# Fitting a minibinder to a strand and helix of a bacterial dehydrogenase

The surface covered by this 78-residue minibinder consists of a β-strand, a neighboring helix and the loop that joins them. It belongs to a bacterial NAD(P)-dependent dehydrogenase of the short-subunit alcohol dehydrogenase family. All structures and binding effects described here are computed, and none has been measured.

Target sequence: MGKLEGKVAVITGGSSGMALASAMLFVEEGAYVFITGRKQEQLDEAVKLIGRNVTGVRGDAANLDDLDRLFDTVKREKGKIDVLFATLARARPPHWARLPSSTSMRPST

Starting binder: DPLIPPEELKITERPAVDGGTVVYTFQFKYNPHFRIIVSVDPPAGDADERERRRRARREAREKVRELARRYDRFFLAQ

Predicted complex (target, then binder):
């Protein structure tokens, strides 16, 4: 029986990985889900796999304009968000990027 | 303060099985039916576990503030 019946969930990155698995579980529990993805083909495949109660909104949730467009879409279509699931990728540069004074890997500026 | 963050948050932290990913669930007292779940992938580098968790928690809180502000804008503001 659906523990999320009548709920609206937004899942960033829901076209693959853990986020997709979460979106499928949310729909199984009765939620309507909005998922995002940068690549339209992967997003379309995810929407087809989920099969029901899903809307795909192309975009990059790390881009604030895309995030605003997503929220505006959800507001127009459902009027609320009950659960917002976000995946936050690593934000710091790799440690190899900390060598500004050297190296052949630096631009010749 | 018109930009007071939701200081009365219930925060649940759960490390994922992969040893680096951390999952945070944020619930707000002013709207207990609304939840933000943030999954933070491990940062690159050689930081120890305590530092990795501090970064993950900080990044999750920053993301939650951003998401909550936009949620308020679209769903709660008049």
């Amino acid at each position: 029986m659906g523990k999320l019946e009548g709920k609206v969930a937004v899942i960033t990155g829901g076209s693959s990985g853990m986020a997709l698995a979460s979106a499928m579980l949310f729909v199984e529990e009765g939620a309507y889900v909005f998922i995002t993805g940068r690549k339209q083909e992967q997003l379309d495949e995810a929407v087809k796999l989920i099969g029901r109660n899903v809307t795909g909104v192309r975009g990059d949730a790390a881009n604030l304009d895309d995030l605003d467009r997503l929220f505006d879409t959800v507001k127009r279509e459902k009027g609320k968000i009950d659960v917002l699931f976000a995946t936050l990728a690593r934000a710091r540069p790799p440690h190899w990027a900390r060598l500004p004074s050297s190296t052949s890997m630096r631009p010749s500026t | 303060d018109p930009l007071i963050p939701p200081e009365e948050l219930k925060i649940t932290e759960r490390p994922a099985v992969d040893g680096g990913t951390v999952v945070y669930t944020f619930q707000f007292k002013y709207n207990p039916h609304f939840r933000i779940i943030v999954s933070v992938d491990p940062p690159a580098g050689d930081a120890d576990e305590r530092e990795r968790r501090r970064r993950a928690r900080r990044e999750a809180r920053e993301k939650v503030r951003e998401l909550a502000r936009r949620y308020d804008r679209f769903f709660l503001a008049q």

The binder's third strand pairs with target residues Asp82 to Leu88, while its helix lies against the target helix from Leu64 to Lys75. Each round makes substitutions in the parent, the best design so far, and is compared with it.

## The paired strand and the helix beside it

Round 1 makes I36Y+D41G+K63V, and predicted affinity falls. On the binder's strand, Tyr36 keeps the contact with target Leu84 and adds Ala86. However, loop residue Gly41 loses the backbone hydrogen bond to target Leu88, and helix residue Val63 only grazes that leucine. The binder shifts and also loses its backbone bond to target Asp82, suggesting that the pairing loosens at both ends.

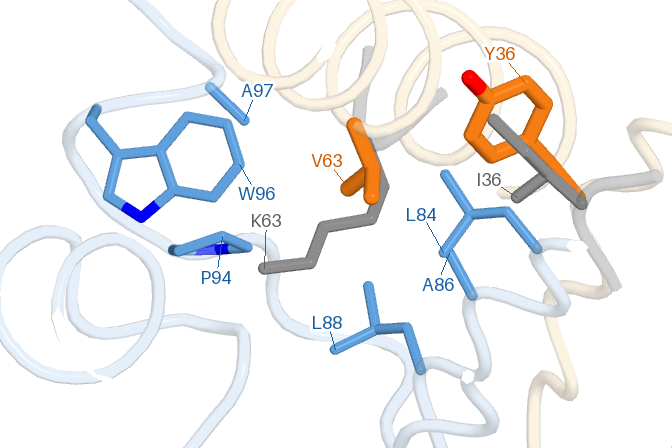
I36Y and K63V near target Leu84, Ala86, Leu88 and Trp96, with the old binder laid onto the new pose, old side chains gray, new ones orange and target residues blue. The close-ups each come from a single predicted structure, whose polar contacts are dashed; some don't hold up in repeat predictions, and the text doesn't count them.

With D41E+F74E, round 2 is expected to give a weaker binder. Glu41 preserves the backbone bond to target Leu88. In the binder's helix, Phe74 rested against target Asp68, Phe71 and Asp72, whereas Glu74 leaves Asp68 and brings a negative charge close to Asp72. Repulsion is a plausible cause.

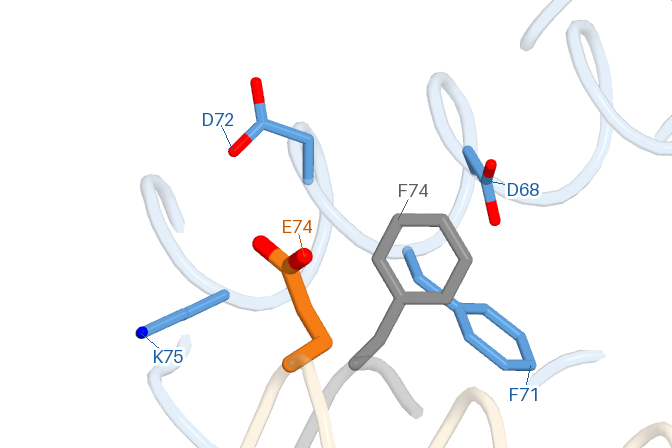
F74E with target Asp68, Phe71, Asp72 and Lys75.

Round 3 tries L67V+Y71R in the binder's helix, and predicted affinity decreases sharply. In the parent, binder Leu67 meets the target's own Leu67 and Leu84, and binder Tyr71 meets target Ile81. The variant cannot be placed reliably, but a shorter side chain and a new charge may both suit this hydrophobic patch poorly.

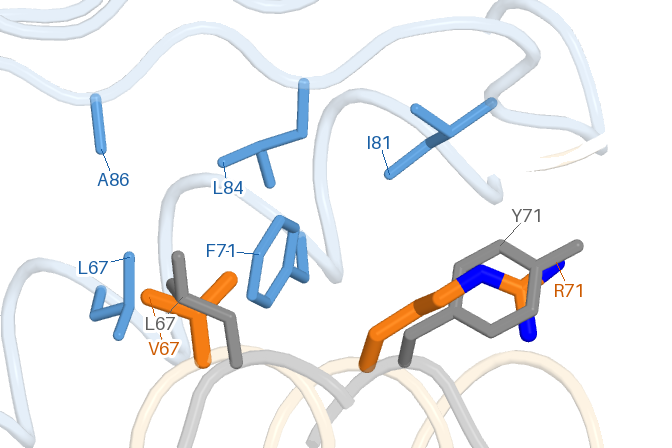
L67V and Y71R with target Leu67, Phe71, Ile81 and Leu84.

R55Y+K63E+F75Q, in round 4, ranks lower. Along the binder's helix, Tyr55 finds a new contact with target Pro94, and Glu63 still touches Leu88. Binder Phe75, though, had nestled among target Phe71, Val74, Lys75 and the Gly79 to Ile81 loop, and Gln75 makes no lasting contact. Emptying that pocket probably outweighs the gain.

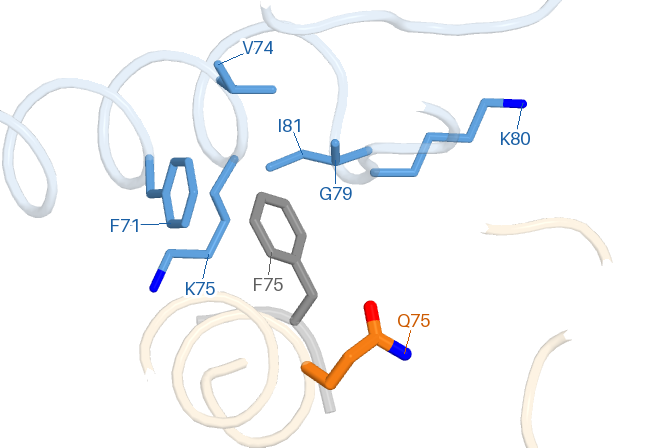
F75Q with target Phe71, Val74, Lys75 and Ile81.

In round 5, S39A+F75I is predicted to bind more weakly. Strand residue Ala39 keeps the backbone bond to target Ala86 but loses the one to Leu88, and the binder moves. Ile75 fails to engage the pocket, hinting that hydrophobicity alone cannot replace the reach of a ring.

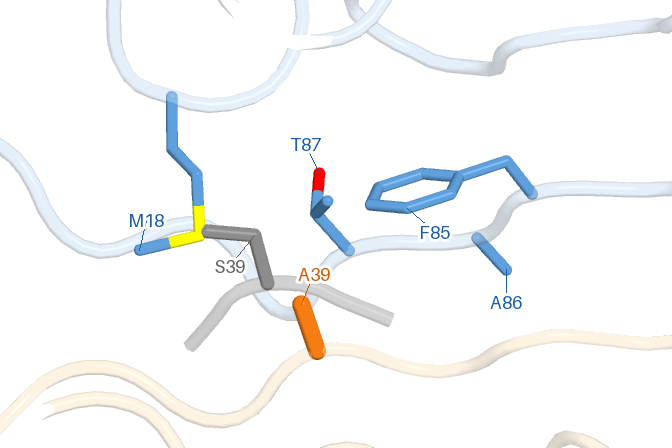
S39A with target Met18, Phe85, Ala86 and Thr87.

Round 6 introduces S39I+P43W and ranks far lower. Binder Ser39 lay against target Phe85, and loop residue Pro43 just brushed Arg90. Either larger replacement might crowd the interface, though there is no trustworthy model to show it.

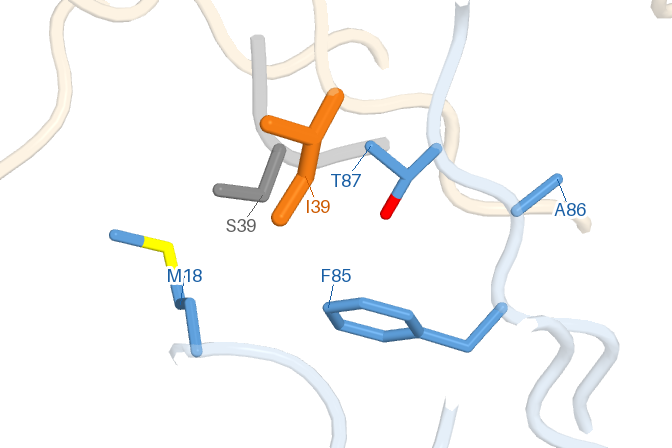
S39I with target Met18, Phe85, Ala86 and Thr87.

Predicted affinity falls steeply with I37Y+V40I in round 7. On the parent's strand, Ile37 sits against target Val83 and Phe85, and Val40 against Leu88. The variant's placement is uncertain, so it is only a guess that the added bulk obstructs pairing.

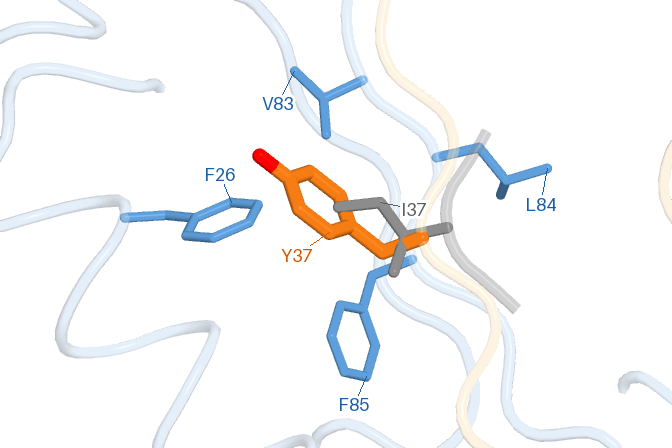
I37Y with target Phe26, Val83, Leu84 and Phe85.

## The loop after the strand and the end of the helix

Round 8 combines D41E+F75I and is expected to be a much weaker binder. No dependable complex emerges. Since Glu41 kept its backbone bond in round 2 and Ile75 left the pocket empty in round 5, the loss of binder Phe75 is the likelier cause.

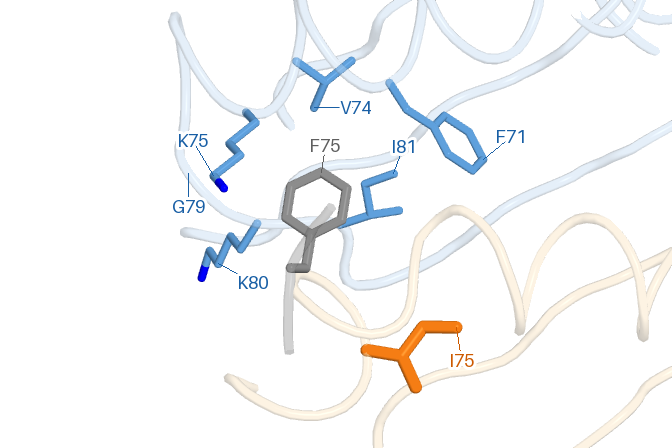
F75I with target Phe71, Val74, Lys75 and Ile81, the variant laid onto the parent's pose.

For D41E+P43Q+F74Y, in round 9, predicted affinity rises. Glu41 retains the bond to target Leu88, now also lying against Ala89 and hydrogen bonding to the backbone of Arg90. Gln43, like the proline before it, only skims Arg90. Tyr74 keeps the ring's contacts and adds a hydrogen bond to the backbone of target Asp68, as its hydroxyl allows. Both new bonds may help, but their shares cannot be separated. This design becomes the parent.

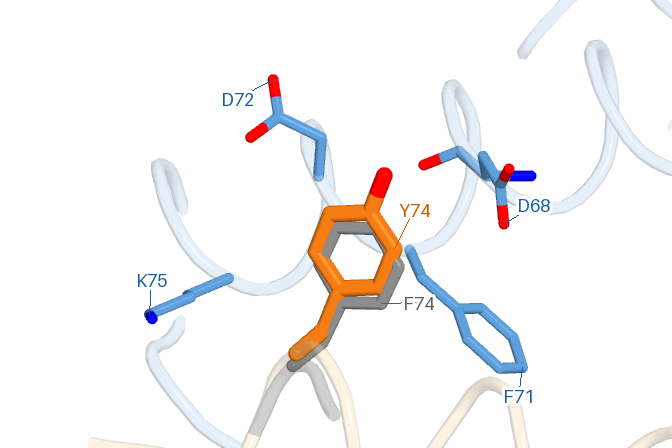
F74Y with target Asp68, Phe71, Asp72 and Lys75.

## Side chains along the strand and helix

Round 10, I37A+A44Q+R70I, is predicted to bind far more weakly. Ala37 maintains the strand pairing but no longer reaches target Val83, and loop residue Gln44 makes only a glancing contact. In the binder's helix, Ile70 gives up arginine's salt bridge to target Asp68 and its contact with Leu64. A few new contacts nearby apparently fail to compensate.

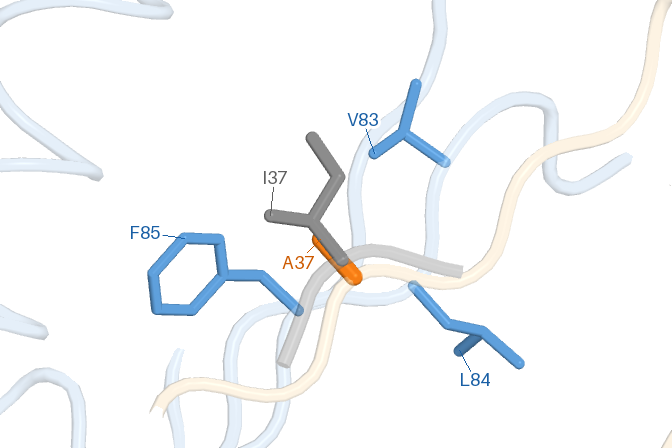
I37A with target Val83, Leu84 and Phe85.

F34L+Y71H follows in round 11, and predicted affinity increases. Leu34, in the loop before the binder's strand, keeps phenylalanine's contact with target Ile81 but drops those with Asp82 and Leu84. His71 touches Ile81 as tyrosine did. The contacts do not explain the gain, although smaller side chains might share this space more comfortably. Both substitutions carry forward in the new parent.

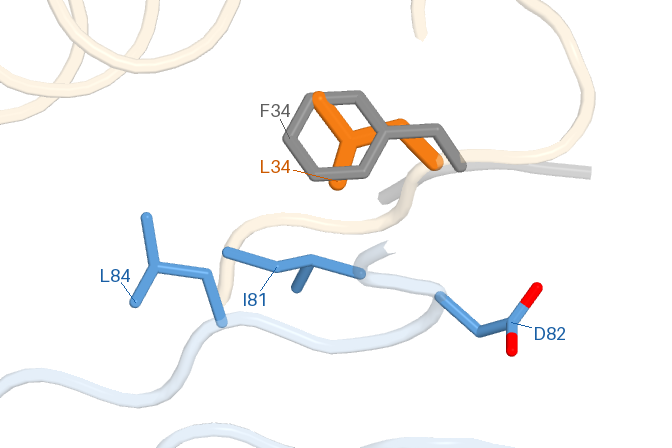
F34L with target Ile81, Asp82 and Leu84.

Round 12 brings R35D+S39P+E59M and ranks lower. Asp35 keeps the backbone bonds to target Asp82 and Leu84, and helix residue Met59 settles against Leu88. Pro39 reaches target Met18 but loses serine's backbone bonds to Ala86 and Leu88, and binder Glu41 lets go of Leu88 too. Proline has no amide hydrogen to donate, which probably frays the pairing.

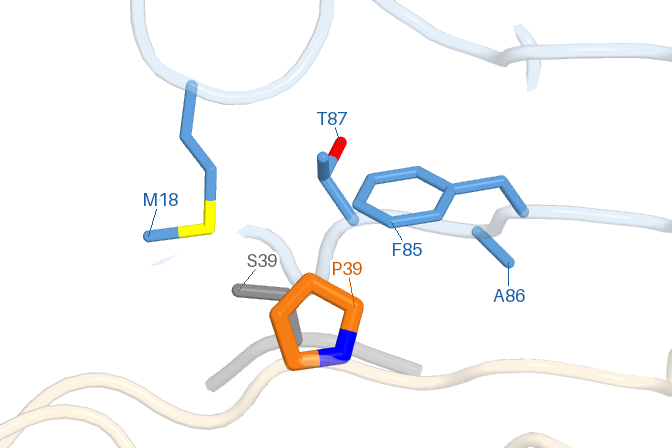
S39P with target Met18, Phe85, Ala86 and Thr87.

With I36V+R55V in round 13, predicted affinity decreases. Binder position 55 has no lasting target contact before or after. Val36, one carbon smaller than isoleucine, now scarcely reaches target Leu84, which may account for the decline.

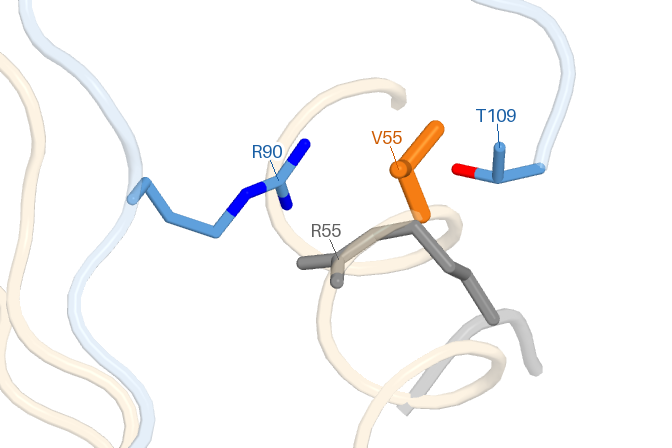
R55V with target Arg90 and Thr109.

Round 14 tests R35D+R73K, and predicted affinity is essentially unchanged. Binder position 35 bonds to target Asp82 and Leu84 through its backbone, which may be why it tolerates a reversed charge. In the helix, Lys73 forms a salt bridge with target Asp68, which Arg73 only brushed in the parent. With no net benefit, the parent stays.

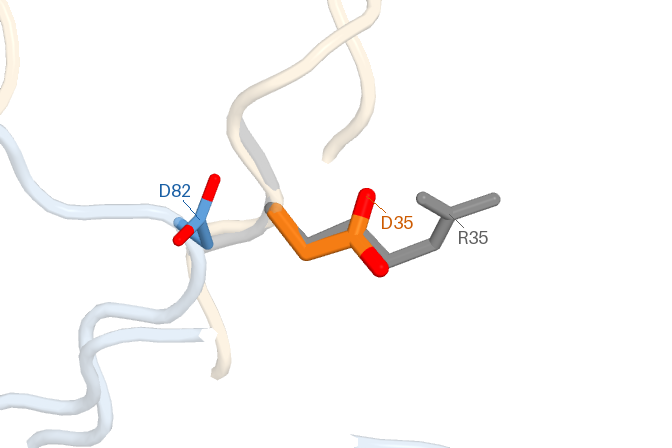
R35D with target Asp82.

In round 15, S39P+A47L+R70M ranks much lower. Binder Ala47 is a loop residue with no lasting contact, but Ser39 paired with the target strand and Arg70 made the salt bridge to Asp68. The variant has no reliable placement, plausibly because both anchors are disturbed together.

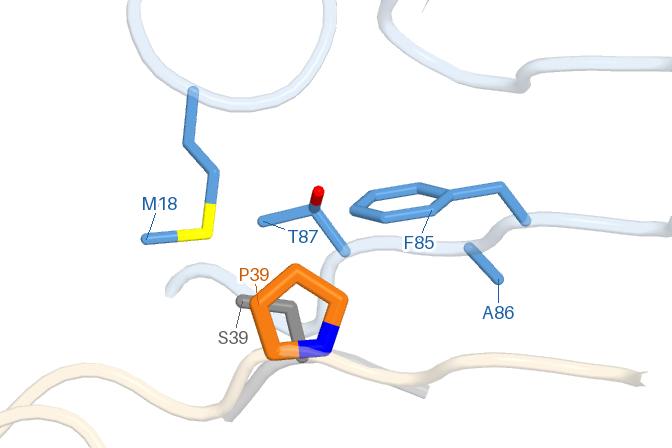
S39P with target Met18, Phe85, Ala86 and Thr87, the variant laid onto the parent's pose.

S39P+G45K, in round 16, is expected to be a weaker binder. Loop position 45 stays clear of the target. Pro39 again loses the bonds to target Ala86 and Leu88, while binder Val40 and Glu41 both disengage from Leu88. The repeated pattern points to proline.

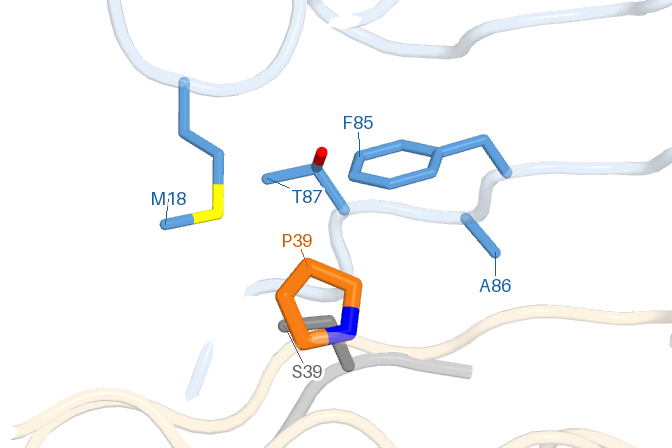
S39P with target Met18, Phe85, Ala86 and Thr87.

## What this surface asks of a binder

The best design comes from round 11 and carries F34L+D41E+P43Q+Y71H+F74Y. It is predicted to bind far more tightly than the starting design, with a confidently modelled interface.

Final binder: DPLIPPEELKITERPAVDGGTVVYTFQFKYNPHLRIIVSVEPQAGDADERERRRRARREAREKVRELARRHDRYFLAQ

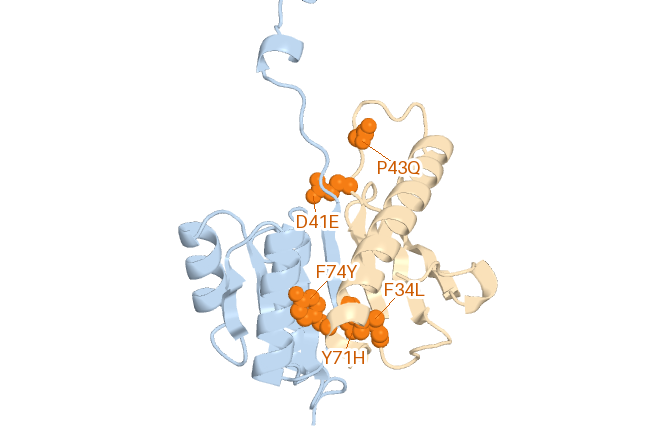
The final complex, with the target pale blue, the binder pale orange and side chains that differ from the start as orange spheres.

The predictions favor unbroken backbone pairing between binder positions 35 to 41 and target Asp82 to Leu88. Along this stretch they prefer isoleucine at 36 and 37, against target Leu84, Val83 and Phe85, and serine at 39. Glutamate suits position 41 in the best design, while 35 appears tolerant.

On the binder's helix, they favor Leu67 in the hydrophobic patch, Arg70 opposite target Asp68, a ring at 74, with tyrosine in the best design, and Phe75 in the pocket beside target Phe71. Leu34 and His71 are favored as a pair around target Ile81.

Since substitutions always came in groups, each preference is an inference. The predictions argue against proline at 39, much larger or smaller side chains on the paired strand, negative charge at 74 beside target Asp72, and giving up Arg70 or Phe75.